User: The target is a CT398-like coiled coil hairpin domain-containing protein from Bacillota: MGEIEGLWELQKHTNILKDISKNLKEIGNGNRIKALGFKLEETEKRLLDLENKIEERENRLNKGNLILKEYDSKLQEIEKSLYEGNISDLKQLTFLNQERENITKKIEEKEMEILNLLEEMEELKKEFILIKEDFQALRKEYKKVVNEYKSFMEELKREAVDEKKKMEEISSSIDKELLKKYNELRKNRGRAVVEVIDNRCSGCNMVLPAITLVG

The starting design is a 67-residue minibinder: MVSESIIESLIKSLWAKFGGKTNLEFFKEDEVKKLIKKASKSKEELLYLMRLIRQGNVEKIKEVINQ

Modelled complex:
């Protein structure tokens, strides 16, 4: 086996390894995974915001119900005084009827406020469910893309190991000084060996009938 | 129009006020169905029934749902 032919094979496998390394680096940046991750994070943040809005309204609902209990007690005491009281003072009777009217109006206002809170919570919960479904779909897509990426990366790494092993086997049969010259030429020119076809260099678009060292 | 979620809140309020361990002590199953049907008709009916529940007025609730 000629040493030029060995260098040609070494260069071929070196170029294959270079292409594998380029693909690993490009895929290793994970731009698709980063975009999905950002979208997942954005969607999760919106779900948290909706949860906070629902919780805030639930707290207002609870406080409103406590206030209504207080108003109910006040109204009951007023009505008890009006019906069971022996009231002969017209001014006191007028005051109690005015207080009854005032508290009844406050009850109606608070009841409407509570109904509005319930309606708002319903709309927020509907939105939450829709966005939760979107989040779950995004999460499934993210897992799928990550798994495909991992499988492809493992295959590329396995191919890189195989190519390195082939290069080491070929290199061990080549003169050390010739290897040193080959490596210097690759570093400086990107190629060290060209195939000559019909008096042309295949690496420089020239036609030659033999393989030769560019150098 | 009164949503299903708001009706669920009404039922939860009913159980919190009267149910304890069993809701059949105060209201039979068909009475709860009538309550839901009545509360579903309008905001005014819903609010009135919620007030009666808050007040614990079992007799008035039964009167209203049987109208």
């Amino acid at each position: 086996m000629g040493e030029i032919e060995g260098l040609w094979e070494l260069q071929k496998h070196t170029n294959i390894l270079k292409d594998i390394s380029k693909n690993l680096k490009e895929i290793g940046n994970g731009n698709r995974i980063k975009a999905l991750g950002f979208k997942l994070e954005e969607t999760e943040k919106r779900l948290l915001d909706l949860e906070n809005k629902i919780e805030e309204r639930e707290n207002r609902l609870n406080k409103g119900n406590l206030i209504l209990k207080e108003y109910d007690s006040k109204l009951q005491e007023i009505e008890k005084s009006l019906y069971e009281g022996n009231i002969s003072d017209l001014k006191q009777l007028t005051f109690l009827n005015q207080e009854r009217e005032n508290i009844t109006k406050k009850i109606e206002e608070k009841e409407m406020e509570i109904l509005n809170l319930l309606e708002e919570m319903e709309e927020l919960k509907k939105e939450f469910i829709l966005i939760k479904e979107d989040f779950q779909a995004l999460r499934k897509e993210y897992k799928k893309v990550v798994n495909e990426y991992k499988s492809f990366m493992e295959e590329l790494k396995r191919e890189a190991v195989d190519e390195k092993k082939k290069m080491e086997e070929i290199s061990s049969s080549i003169d050390k000084e010739l290897l040193k010259k080959y490596n210097e030429l690759r570093k400086n020119r990107g190629r060290a060996v060209v195939e000559v076809i019909d008096n042309r260099c295949s690496g420089c678009n020239m036609v030659l009938p033999a393989i030769t060292l560019v150098g | 129009m009164v949503s299903e979620s708001i009706i669920e809140s009404l039922i939860k309020s009913l159980w919190a006020k009267f149910g304890g361990k069993t809701n059949l002590e105060f209201f039979k199953e068909d009475e709860v169905k009538k309550l839901i049907k009545k509360a579903s008709k309008s905001k005014e009916e819903l609010l009135y029934l919620m007030r009666l529940i808050r007040q614990g007025n079992v007799e008035k609730i039964k009167e209203v749902i049987n109208q």

Where does it sit?

Expert: It lies against the target's helices, on a patch of leucines and acidic residues. Binder I6 rests against target L115, L118 and E119, and binder L47 against target E111 and L115. Binder K43 forms a salt bridge with target E119, binder R51 with target E111, and binder R54 with target D72 and E111. Binder S3 and S5 hydrogen-bond to target E122.

All structures and outcomes here are computed predictions, plausible but not confirmed by measurement.

User: Does the binder substitution F18Y weaken the interaction?

Expert: Yes, it is predicted to weaken it. F18, in binder helix 1, has no steady target contact, and the tyrosine mutant cannot be placed reliably, so the contacts offer no explanation. The starting design remains the parent, the best design so far, on which each mutant is built.

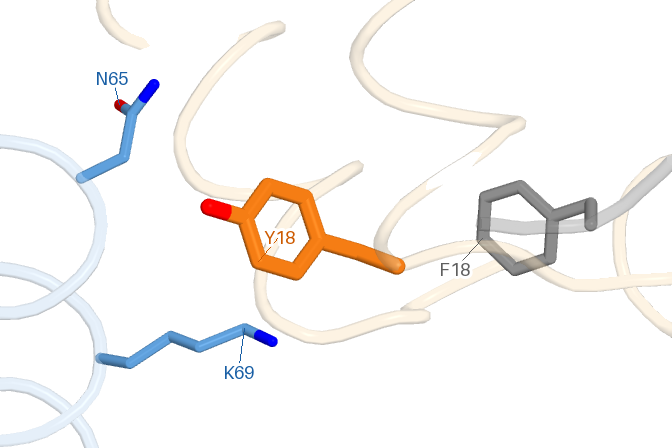
F18Y overlaid on the parent's pose, with the old side chain gray, the new one orange, and target N65 and K69 blue. These views use one predicted model apiece and draw its polar contacts as dashes; the text goes by what most predictions agree on, which may be fewer bonds.

User: Does K17L hurt binding?

Expert: No, it is predicted to help. In helix 1, K17 makes no lasting contact, whereas leucine settles against target N62 and L66. Elsewhere, binder V2 gains contact with target L118, binder I6 with target M121, and the binder's S3 backbone hydrogen-bonds to target E122. A nonpolar side chain probably suits the surface around target L66 better than a charged one. This mutant becomes the parent.

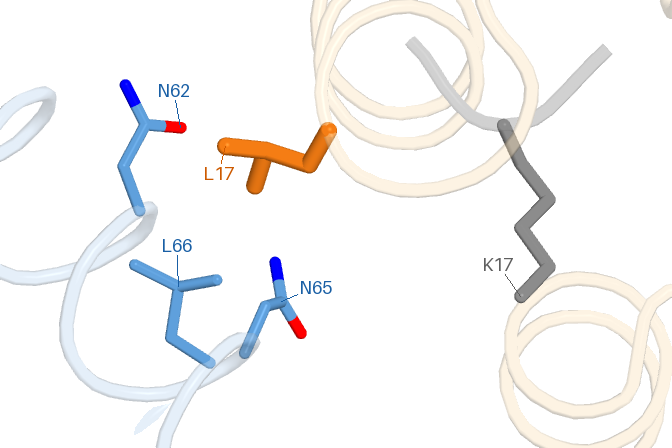
K17L near target N62, N65 and L66, with the old binder overlaid on the new pose.

User: If we swap in S13Q, does the binder hold on any differently?

Expert: Not really; the predicted hold is about the same. In helix 1, S13 hydrogen-bonds to target N62. The longer glutamine instead reaches the backbone of target E58 and lies against target L61 and N62, apparently an even trade. The parent keeps S13.

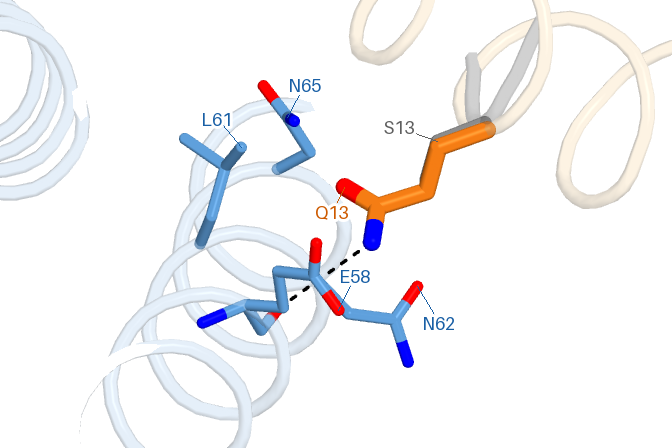
S13Q with target E58, L61, N62 and N65.

User: Does L47E compromise recognition of the target?

Expert: Yes, predicted recognition is severely compromised. L47, in helix 3, sits against target E111 and L115, and the glutamate mutant has no reliable placement. It likely both removes nonpolar cover from target L115 and brings a negative charge up to target E111. L47 stays.

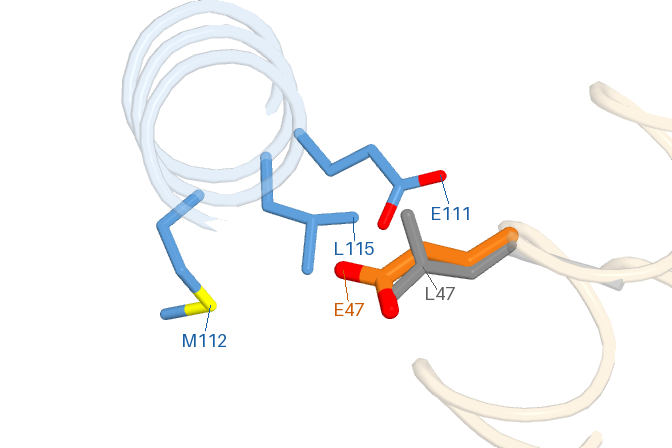
L47E overlaid on the parent's pose, with target E111, M112 and L115.

User: Describe the predicted binding consequence of L14Q.

Expert: Decline. L14, in helix 1, leans on target N65, and glutamine hydrogen-bonds to that residue instead. Polar groups must give up water to pair with each other, so the new bond may not repay the lost leucine packing. L14 is kept.

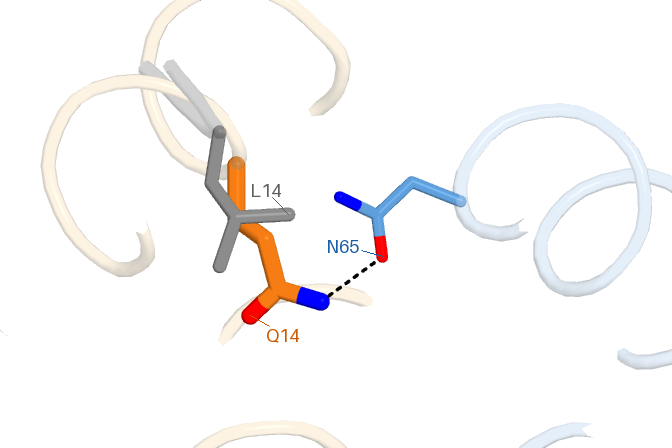
L14Q beside target N65.

User: Would R54I be preferred over the parent for engaging the target?

Expert: No, the parent is predicted to bind better and is retained. In helix 3, R54 lies along target L68 and forms salt bridges with target D72 and E111. Isoleucine preserves only the L68 contact. Other contacts shift, with binder S13 losing its bond to target N62, but the missing charge pairing is the likeliest cause.

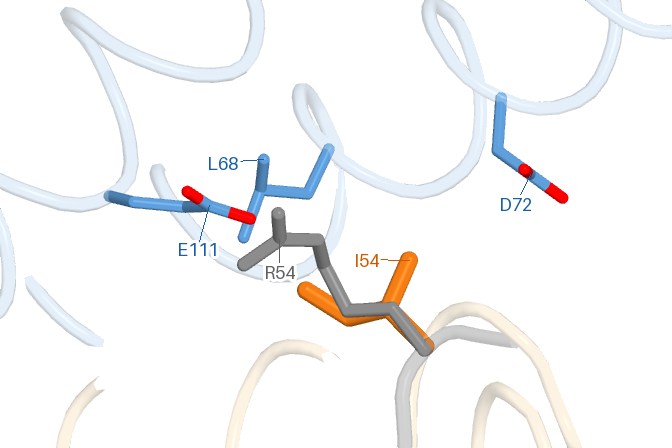
R54I near target L68, D72 and E111, with the old binder overlaid on the new pose.

User: Does L46W weaken the interaction?

Expert: Yes, the modelled interaction is far weaker. L46, in helix 3, contacts target L115, and with tryptophan no dependable bound arrangement emerges. The large ring may not fit the space that leucine occupies. The parent keeps L46.

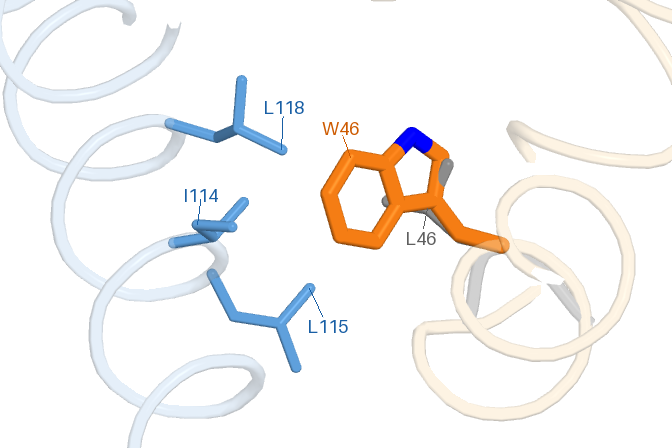
L46W overlaid on the parent's pose, with target I114, L115 and L118.

User: Does M50Q hurt binding?

Expert: Yes, it is expected to hurt badly. M50, in helix 3, rests on target I114, while glutamine only grazes target E111. Binder S3 also loses a hydrogen bond to target E122, and binder I6 loses contact with target M121. An amide probably suits this nonpolar spot poorly, despite being similar in length to methionine. M50 stays.

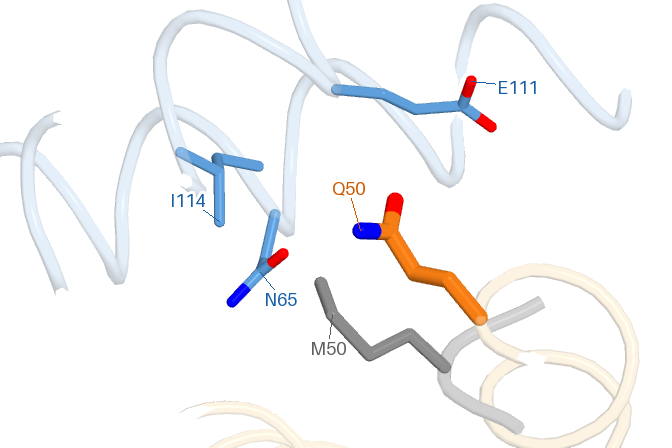
M50Q with target N65, E111 and I114.

User: With F18G swapped in, does the binder hold on any differently?

Expert: Not really; the computed hold is much as before. In this parent, F18 lies against target N65 and K69, and glycine leaves only a faint contact with K69. The phenyl ring therefore seems to add little even when it touches the target. The substitution is not carried forward.

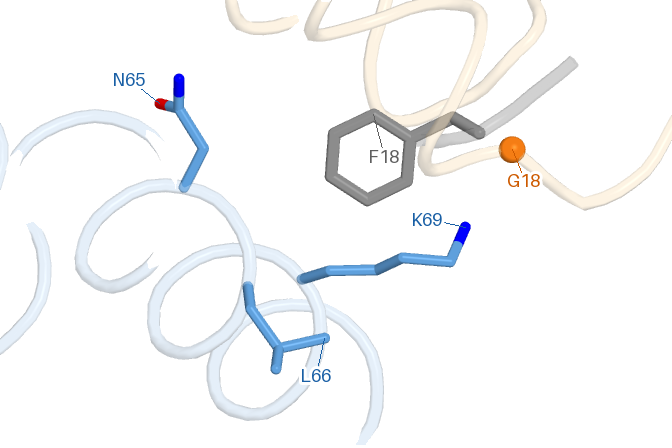
F18G with target N65, L66 and K69.

User: Does F18Y, now on the parent carrying K17L, compromise recognition?

Expert: No, predicted recognition improves greatly. Tyrosine gives up phenylalanine's contact with target N65, keeps the one with target K69, and adds a hydrogen bond to target D72, whose carboxylate is a good partner for a hydroxyl. Binder L17 gains contact with target N65 and K69, and binder R54 settles against target E111. Meanwhile, binder L10, S13 and K43 let go of target L61, N62 and L115, respectively.

The same substitution is unfavorable in the starting design, which differs only at position 17, so L17 may seat this part of helix 1 where tyrosine can reach target D72. The double mutant becomes the parent.

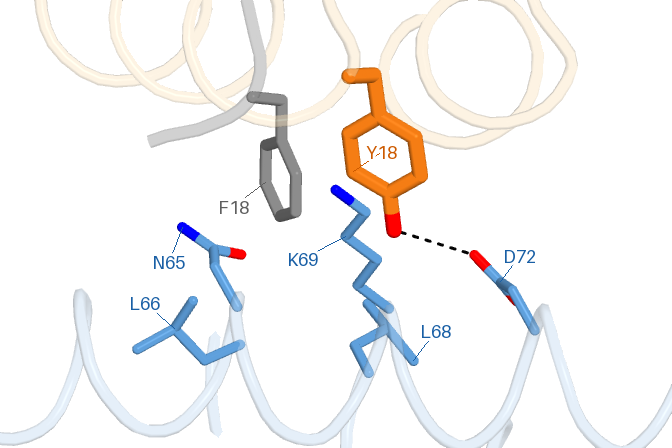
F18Y with target N65, L66, L68, K69 and D72.

User: Sum up the predicted binding consequence of R54A or two.

Expert: Steep decline. Alanine can reproduce neither R54's packing against target L68 and E111 nor its salt bridges with target D72 and E111, and the mutant cannot be placed with confidence. Together with R54I, this suggests that the position needs both reach and positive charge. R54 stays.

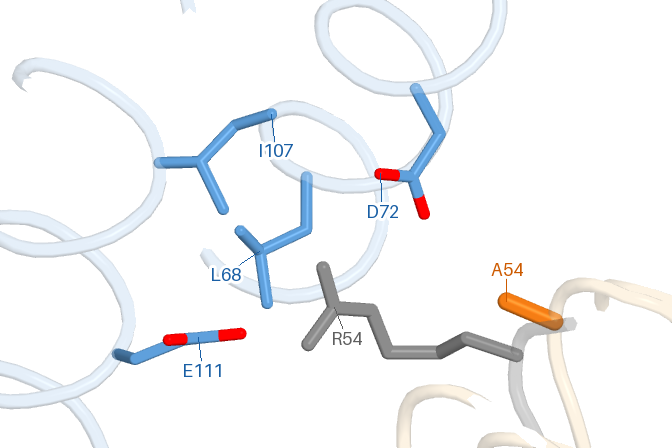
R54A overlaid on the parent's pose, with target L68, D72, I107 and E111.

User: Would L14I be preferred over the parent?

Expert: No, the parent is expected to bind better. Isoleucine only skims target N65, where leucine sits snugly. Packing is also lost between binder I6 and target L118, and between binder R54 and target E111. Isoleucine is nonpolar too but branches nearer the backbone, so with glutamine also falling short, leucine's shape seems to matter. L14 remains.

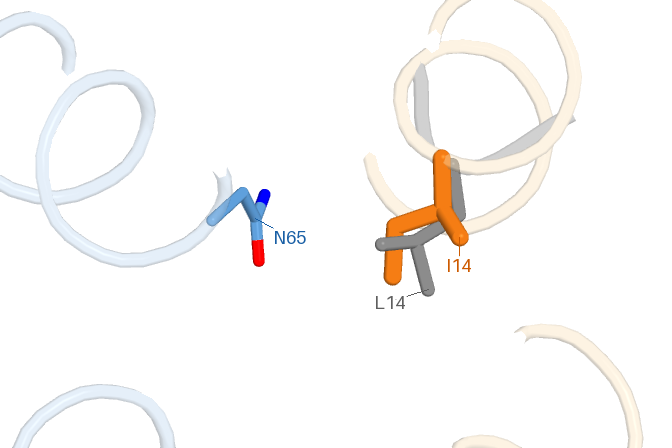
L14I beside target N65.

User: Does S5E weaken the interaction?

Expert: No, the predicted interaction is essentially unaffected. Although S5, in helix 1, bonds to target E122 in the starting design, neither serine nor glutamate has a steady target contact here, which may be why the charge is tolerated. Binder L14 loses its contact with target N65 at no evident cost. The parent keeps S5.

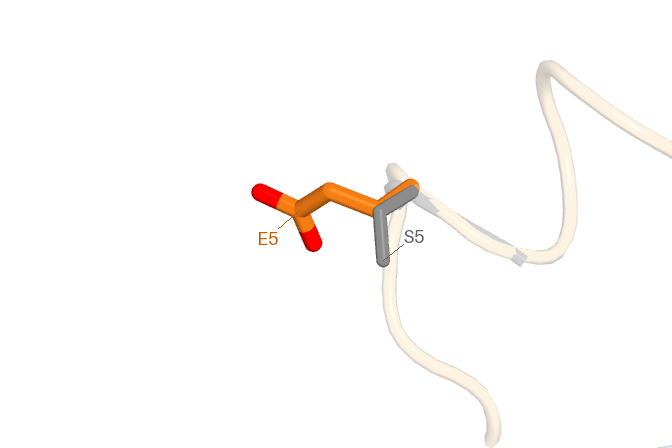
S5E, with no target residue close enough to be drawn.

User: Does K43R hurt binding?

Expert: No, modelled binding is essentially unchanged. K43, in helix 3, lies against target E119 and forms a salt bridge with it. Arginine keeps the bridge, touches target L115 and hydrogen-bonds to target N116. Binder L47 gains contact with target M112, while binder L14 parts from target N65. The conserved charge seems to count for more than the added contacts. K43 is retained.

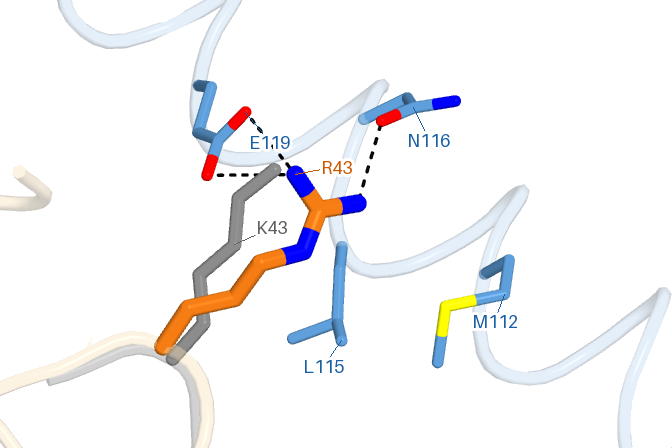
K43R with target M112, L115, N116 and E119.

User: If we swap in K43A, does the binder hold on any differently?

Expert: Yes, it is predicted to lose much of its hold. Alanine drops the salt bridge to target E119 and merely brushes target L115. Binder V2 also loses contact with target E119, and binder L17 with target K69, although binder S13 regains its bond to target N62. Since arginine is tolerated, a long, positive side chain is probably what matters. K43 stays.

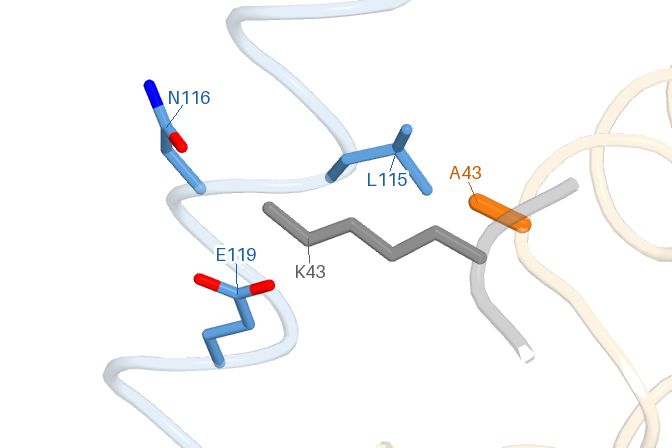
K43A with target L115, N116 and E119.

User: Does Y18S compromise recognition?

Expert: Yes, predicted recognition suffers greatly. Serine loses the hydrogen bond to target D72 and hardly reaches target K69. Binder I6, L17 and R54 also lose packing against target L118, K69 and E111, respectively, while binder K43 picks up target L115. A hydroxyl alone appears insufficient without the ring to carry it out to the aspartate. Y18 is kept.

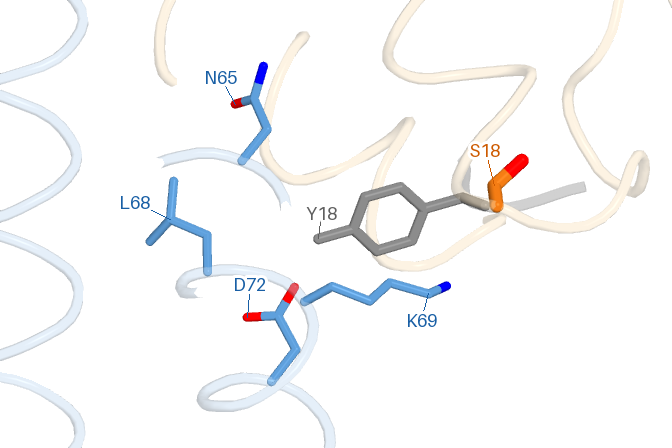
Y18S with target N65, L68, K69 and D72.

User: In a word or two, what is the predicted binding consequence of M50Q on this parent?

Expert: Sharp decline. Here M50 has only light contact with target I114 and L115, and glutamine has equally light contact with target L68 and E111, so the local contacts do not explain so large a loss. Binder L14 slips off target N65, and binder L17 off target L66. As both parents tolerate glutamine poorly, a polar group here may disturb how the helices sit. M50 stays.

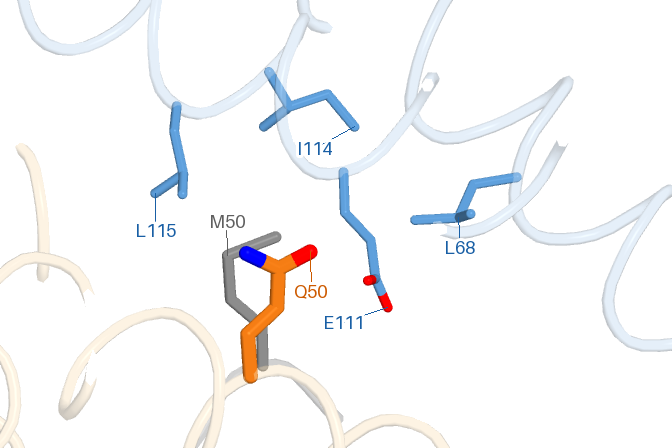
M50Q with target L68, E111, I114 and L115.

User: Which design comes out best overall?

Expert: The one carrying K17L and F18Y. It is predicted to bind far better than the starting design, and its interface is modelled with confidence. Its sequence is: MVSESIIESLIKSLWALYGGKTNLEFFKEDEVKKLIKKASKSKEELLYLMRLIRQGNVEKIKEVINQ

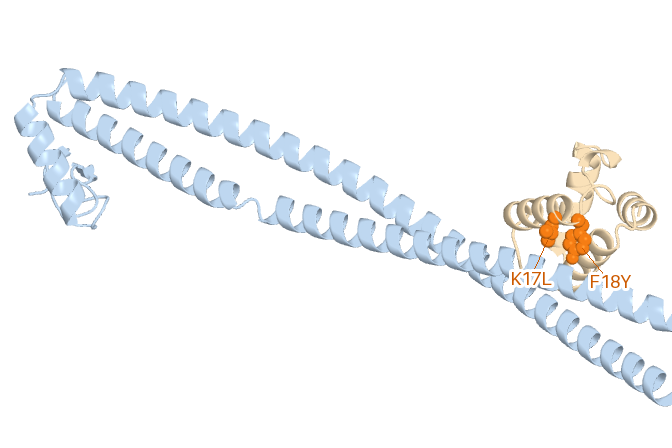
The whole final complex, with the target pale blue, the binder pale orange, and the side chains from K17L and F18Y as orange spheres.

User: What does this target want from a binder?

Expert: The predictions favor nonpolar packing along the target's helices, with long, positive side chains reaching its acidic residues. On binder helix 3, that means R54 for target D72 and E111, lysine or arginine at 43 for target E119, and the nonpolar L46, L47 and M50 near target I114 and L115. On binder helix 1, they favor L14 against target N65, L17 against target L66 and K69, and, provided L17 is present, Y18 bonding to target D72.

Binder V2, S3, I6 and L10 cover the area around target L118 and E122, and binder R51 pairs with target E111, though no mutant tests these positions. The binder tolerates S5E and S13Q without gain.

The predictions argue against replacing the charged side chains at binder 43 or 54 with short neutral ones, and against an acid at 47, a bulky ring at 46, glutamine at 14 or 50, isoleucine at 14, or serine in place of Y18. They also favor judging each substitution alongside its neighbors, since one that fares worse in one parent can fare far better in another.